User: What surface does this minibinder cover on its target, an HMA domain-containing protein from Magnetospirillum?

Target: MTHAPLPRRLILALDSAADPTTLARVAAIAGIAEISPNDDGRRVTLSYDLNRATLGELEPLLTAAGLVLSRRRLHRWRRGWAAFQDDNIRSNTRLRHQCCCTPPDQR

Starting binder: SREQIELIARRVRPSQMPAFAREVNAALEAEDVAELERVLYRYLPLESEDDVAMVRSIIDEPAAD

Backbone model:
């Protein structure tokens, strides 16, 4: 029995269009379920499992894979906000499960 | 920056944090800078010029940034 996923879905703005090789590298990163570009490739919808990774943990890996994230201040702030929320969501979920009645087979 | 975000989170009353987060998320998804500004002013106790400057640093898009 594996743990239930904590799905997270974000739209990330890019400074240059992501090519298929970059998208394939991103899709291979642990914790990422899917990456889907829009029509012009300047935005991507990223789906990932918070139990495996937060946006803060993923962002350097995205950059290393070749994704050119937007440098605009609002977009950078949006990513920082999302990473903060990811940390809080994952932490709160783990604390609630540790404190509450866990199903007998919960690990 | 992350430090800026944590400072904001500390200033929002804990009981209001879920509503604050929902409204921020909605404004960011719409890329509605004016709404984001309104949300920040609604939930932050802007008691100093430093607080106002912090909000402006998020809202303003300098040409060279």
């Amino acid at each position: 029995m594996t743990h239930a996923p904590l799905p997270r879905r974000l739209i990330l703005a890019l400074d240059s269009a992501a090519d298929p090789t970059t998208l394939a590298r991103v899709a291979a990163i642990a914790g990422i379920a899917e990456i889907s570009p829009n029509d012009d490739g300047r935005r991507v919808t990223l789906s990932y499992d918070l139990n495996r990774a937060t946006l803060g943990e993923l962002e350097p890996l995205l950059t290393a894979a070749g994704l050119v994230l937007s440098r605009r201040r609002l977009h950078r702030w949006r990513r920082g906000w999302a990473a903060f929320q990811d940390d809080n969501i994952r932490s709160n979920t783990r604390l609630r499960h540790q404190c509450c009645c866990t199903p007998p087979d919960q690990r | 920056s992350r430090e800026q975000i944590e400072l904001i989170a500390r200033r929002v009353r804990p009981s209001q944090m879920p509503a604050f987060a929902r409204e921020v998320n909605a404004a960011l998804e719409a890329e509605d800078v004016a709404e984001l500004e309104r949300v920040l002013y609604r939930y932050l106790p802007l008691e100093s010029e430093d607080d106002v400057a912090m909000v402006r640093s998020i809202i303003d898009e300098p040409a060279a940034d």

Advisor: It mainly covers a target helix displaying W77, G80, W81 and F84, bordered by the target's R43, R72, R73, R78 and D87. The binder has 65 residues, so higher numbers always belong to the target. All structures and effects on binding here are computed, not measured.

User: What does I5Y/P62L do? I5 in the binder's first helix rests against W77, G80, W81 and F84, and P62 in its fourth meets R73.

Advisor: This mutant greatly outperforms the start in silico and becomes the running best. Y5 keeps those contacts and adds hydrogen bonds to the backbone of W77 and W81, while L62 reaches R73, L74 and W77. Binder D65 also gains a hydrogen bond to the L74 backbone. Fuller packing probably helps, though neither substitution is tested alone.

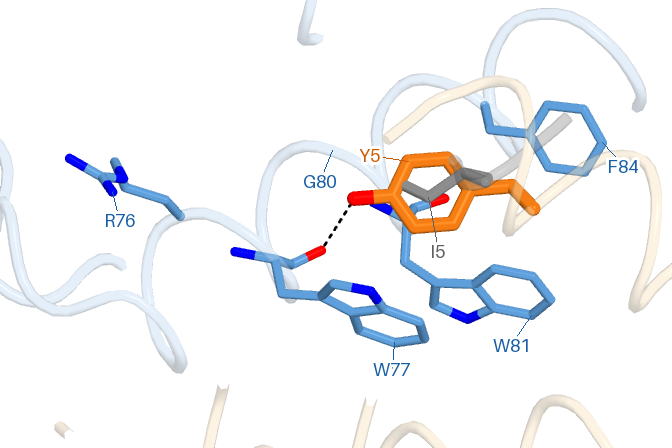
I5Y beside target W77, G80, W81 and F84, with the old side chain gray, the new one orange and target residues blue. The close-ups each come from a single predicted structure, whose polar contacts are dashed; only those that persist from model to model count as bonds in the text.

User: Building on that, what about Y5H/E6R/L62A? Y5 and L62 sit as described, and E6 in the first helix touches F84.

Advisor: The predicted effect is strongly negative. H5 still contacts the same four residues, but R6 only grazes F84, A62 hardly reaches L74, and binder R2 loses its salt bridge to D87. The smaller side chains at 5 and 62 may bury less surface.

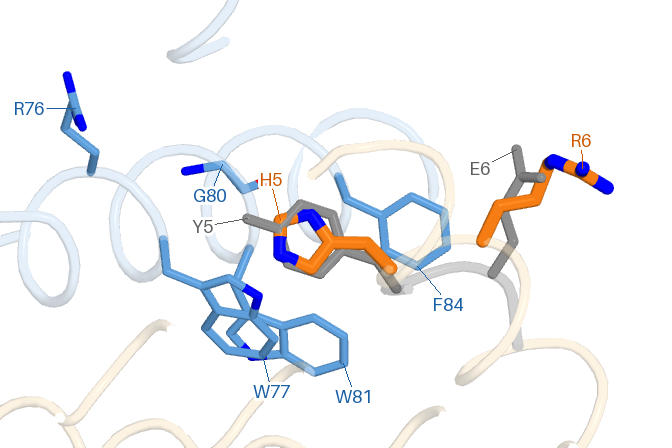
Y5H and E6R near target W77, G80, W81 and F84.

User: And E61F/L62F in the fourth helix? E61 only brushes R73, while L62 lies against R73, L74 and W77.

Advisor: It underperforms the running best in silico. F62 keeps leucine's partners, and F61 adds packing against R73 and W77, so the contacts do not explain the decline.

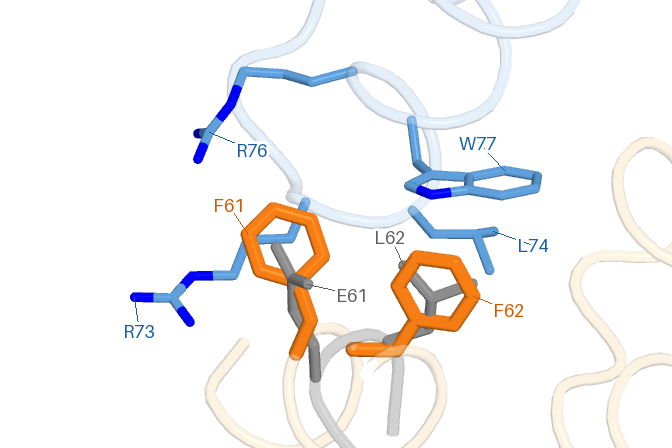
E61F and L62F beside target R73, L74, R76 and W77.

User: How does A9G/D65L fare? A9 in the first helix touches F84. The terminal D65 forms a salt bridge with R72 and hydrogen bonds to the backbone of R73 and L74.

Advisor: It is predicted to destabilize the complex greatly. G9 loses F84, and L65 only skims R73. Leucine cannot replace the carboxylate's polar bonds, and glycine may also loosen the helix.

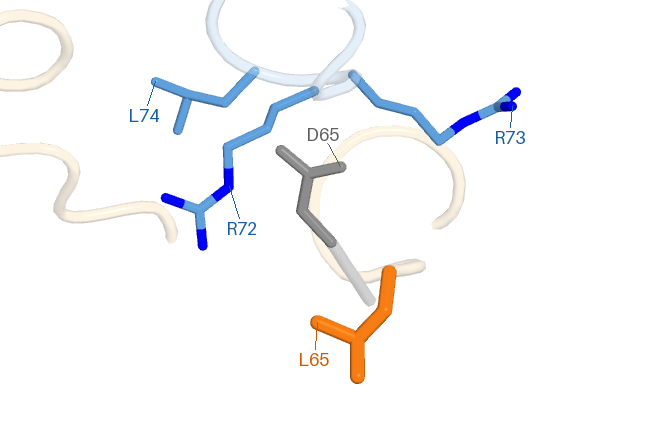
D65L beside target R72, R73 and L74.

User: What about Q4M/L28R? Q4 in the first helix hydrogen bonds to W77, and L28 in the second nestles against L74, W77 and R78.

Advisor: The pair is predicted to be very harmful. No reliable binding arrangement emerges, so the new contacts are unknown. Arginine may be ill suited to a greasy patch beside the positive R78.

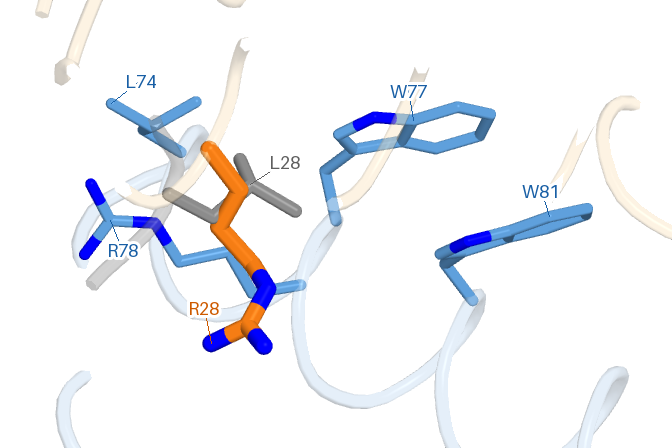
L28R with target L74, W77, R78 and W81.

User: And V24I/D65Y? V24 in the second helix touches W81, and D65 holds R72 and the neighboring backbone.

Advisor: The predicted effect is negative. I24 makes only glancing contact with W81, as Y65 does with R72 and R73. Losing the aspartate's polar bonds is a plausible cause.

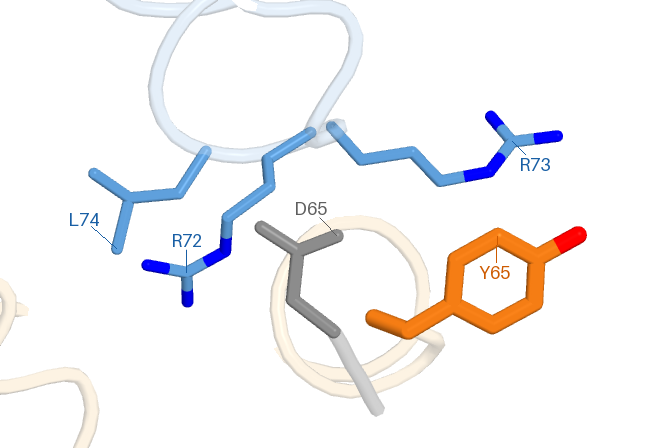
D65Y near target R72, R73 and L74.

User: What happens with R2F/F20G? R2 in the first helix touches F84 and pairs with D87, while F20 in the second leans on W81.

Advisor: This mutant underperforms by a wide margin in silico. Neither new residue keeps a steady target contact, and binder Y5 loses its bond to the W81 backbone. The missing salt bridge and aromatic packing may both contribute.

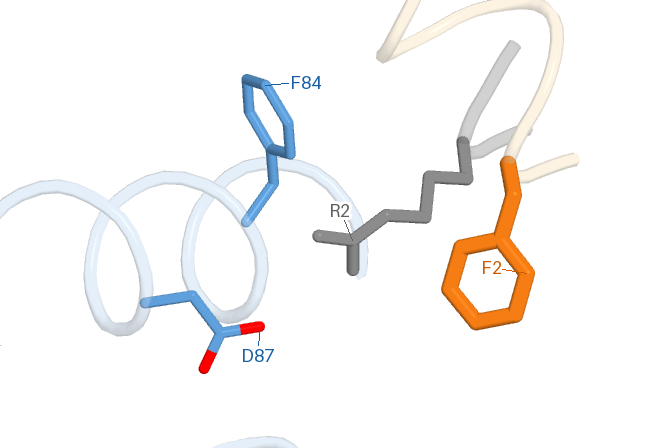
R2F with target F84 and D87.

User: How about Y5W/V33Y? Y5 lies over G80 among the target's aromatic rings, and V33 in the third helix grazes L74.

Advisor: It is predicted to destabilize the complex severely, and the binder cannot be placed with confidence. Tryptophan may be too bulky here and lacks tyrosine's hydroxyl, but V33Y could also be responsible.

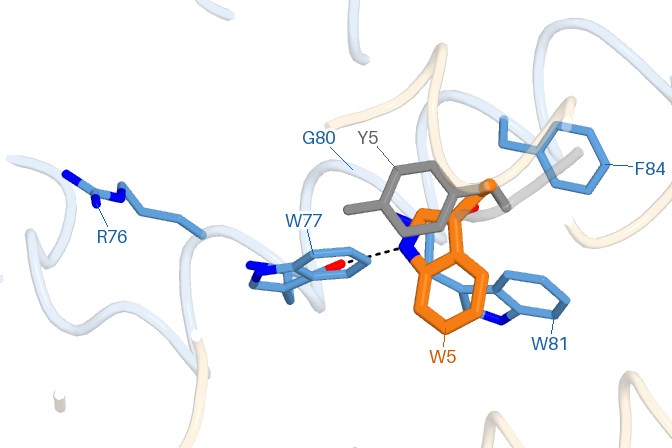
Y5W with target W77, G80, W81 and F84.

User: And A21K/E31K? A21 in the second helix brushes Q85. E31, in a binder loop, forms salt bridges with target R43 and R72 and hydrogen bonds to H75.

Advisor: The predicted effect is strongly negative, with no dependable model of the complex. A lysine at 31 would plausibly repel the arginines that glutamate attracts, although A21K is not separated from it.

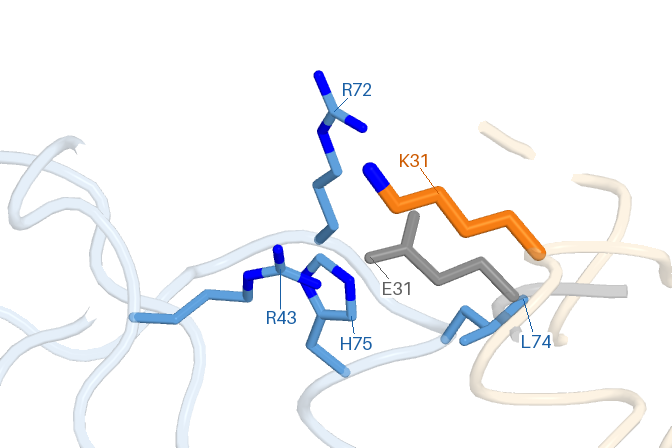
E31K with target R43, R72, L74 and H75.

User: What does E29I/D65T do? E29 in the second helix rests against R78, and D65 bonds to R72, R73 and L74.

Advisor: It is predicted to be very harmful. I29 still touches R78, but T65 retains only a faint contact with R73. That suggests a short, neutral polar group cannot stand in for aspartate.

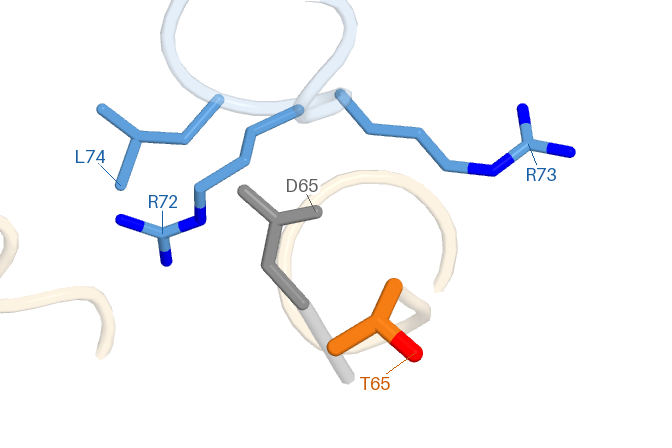
D65T beside target R72, R73 and L74.

User: What about L7Q/E35R/A64E, in the binder's first, third and fourth helices? None of the old residues steadily touches the target.

Advisor: It is predicted to stabilize the complex and becomes the running best, retaining I5Y/P62L. E64 forms a salt bridge with R73, while Q7 and R35 make no steady contact. The added charge pair is the likeliest reason, though it is not isolated.

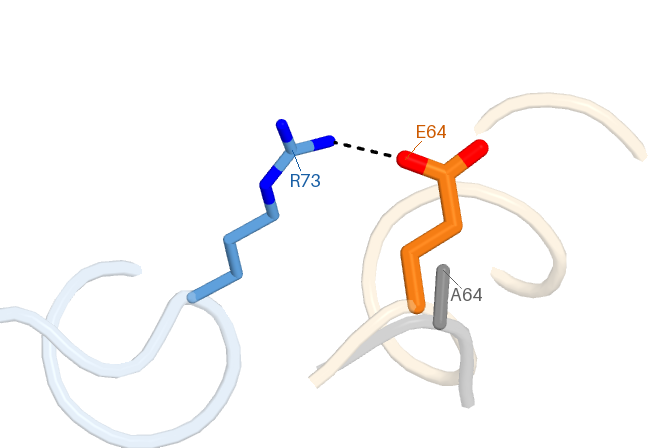
A64E beside target R73.

User: On that background, how is L28I/D65Q? L28 now touches W77 and R78, and D65 keeps its salt bridge and backbone bonds.

Advisor: It greatly underperforms in silico. I28 contacts L74, W77 and R78, but Q65 scarcely reaches R73, and binder V24 and N25 lose hold of W81. The lost carboxylate probably matters, and isoleucine's branching may shift the second helix.

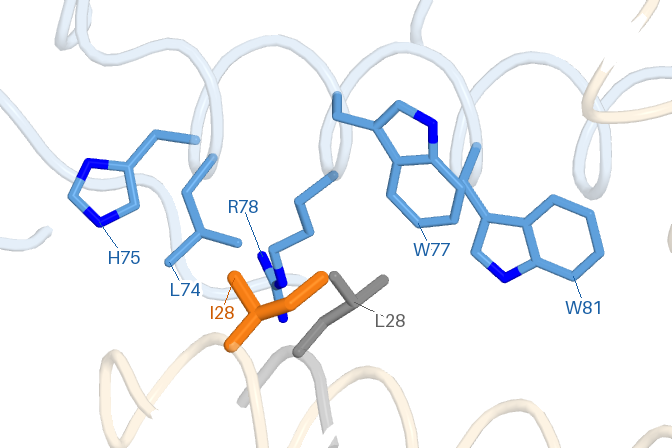
L28I among target L74, H75, W77, R78 and W81.

User: And E6D/A21N? E6 lies against F84, and A21 lightly touches W81 and Q85.

Advisor: The pair is predicted to be harmful. D6 keeps F84 and N21 hydrogen bonds to W81, but binder V24 and N25 lose their contacts with that ring. The new bond may displace a better arrangement.

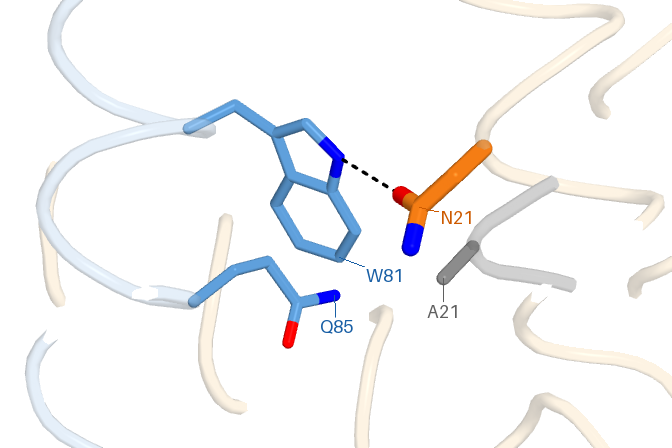
A21N beside target W81 and Q85.

User: How does R2Y/E31M/L62R fare? R2 pairs with D87, E31 pairs with target R43 and R72, and L62 covers R73, L74 and W77.

Advisor: It is predicted to destabilize the complex greatly. Y2 touches A83 and F84 and hydrogen bonds to D87, but M31 keeps only H75, R62 has no steady partner, and binder D65 loses R72. Removing an acid and adding a base probably suits this positive surface poorly.

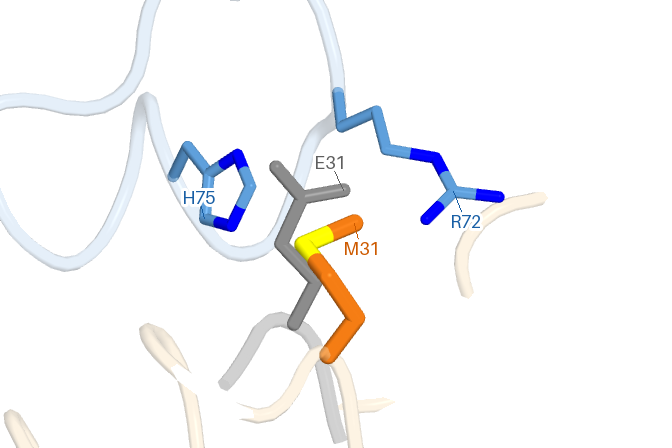
E31M near target R72 and H75, with the old binder overlaid on the new pose.

User: What about E29R/R56Q? E29 touches R78, and R56 in the binder's fourth helix has no steady target contact.

Advisor: The predicted effect is positive, making this the running best. R29 only grazes R78 and Q56 stays uninvolved, but R78 gains a salt bridge with binder E31 and a hydrogen bond to the backbone of binder L28. Removing E29 may free R78 for these partners. Any similar benefit of E29I could have been masked by D65T, and R56Q may contribute too.

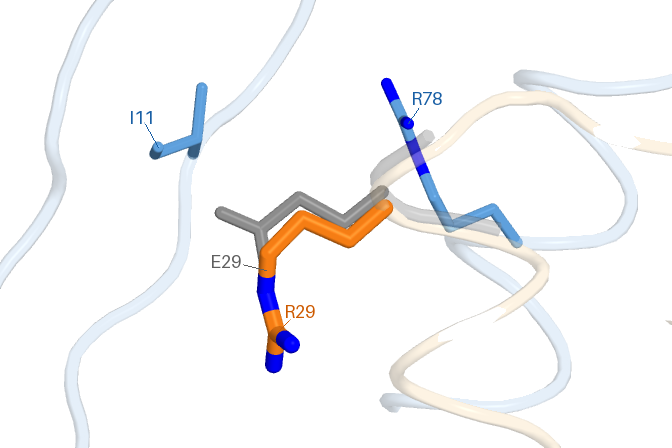
E29R with target I11 and R78.

User: And E31T/E61W? E31 now pairs with target R43, R72 and R78, while E61 just brushes R73.

Advisor: This mutant heavily underperforms the running best in silico. W61 lies against R73, R76 and W77, but T31 touches only L74. The added packing apparently cannot repay the lost salt bridges.

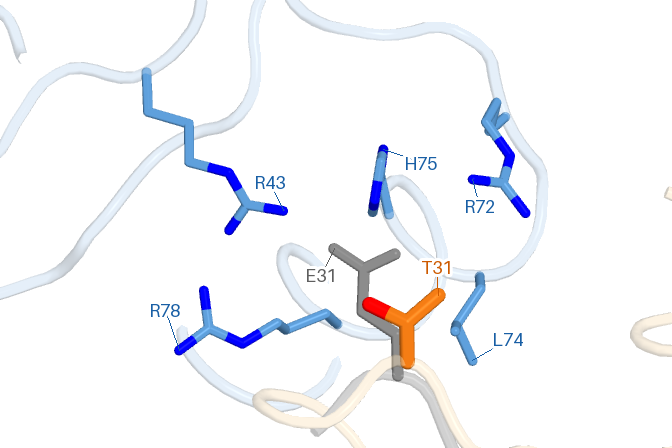
E31T with target R43, R72, L74, H75 and R78.

User: Which design is best overall?

Advisor: The one carrying I5Y/L7Q/E29R/E35R/R56Q/P62L/A64E, which far outperforms the start in silico and has a confidently predicted interface.

Final binder: SREQYEQIARRVRPSQMPAFAREVNAALRAEDVARLERVLYRYLPLESEDDVAMVQSIIDELAED

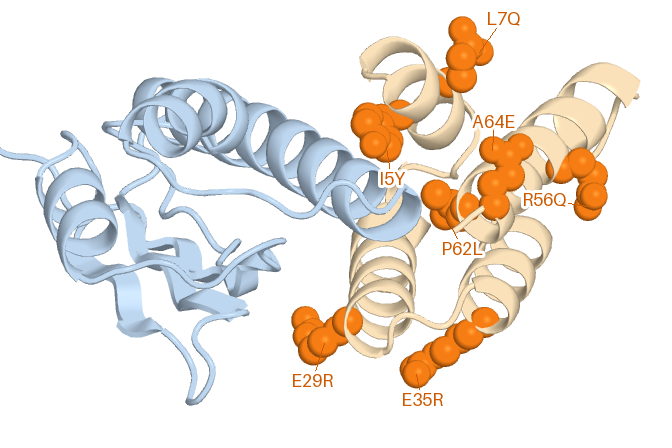
The final complex, with the target pale blue, the binder pale orange and side chains that differ from the start as orange spheres.

User: What does this target want from a binder?

Advisor: The predictions favor a hydrophobic center with acidic groups facing the target's arginines, although combined substitutions leave each position's share uncertain. On the binder, tyrosine at 5 lies over G80 and bonds to the target backbone, leucines at 28 and 62 meet W77, F20 and V24 cover W81, and A9 touches F84. Q4 and N25 hydrogen bond to the tryptophans. Around them, E31 pairs with target R43, R72 and R78, E64 with R73, D65 with R72 and the adjacent backbone, and R2 with D87.

The predictions disfavor losing the acid at 31 or 65, putting arginine at 28 or 62, placing glycine at helical contacts, and swapping Y5 for histidine or tryptophan. Mutants with a large aromatic at 61 also fare worse despite its extra contacts.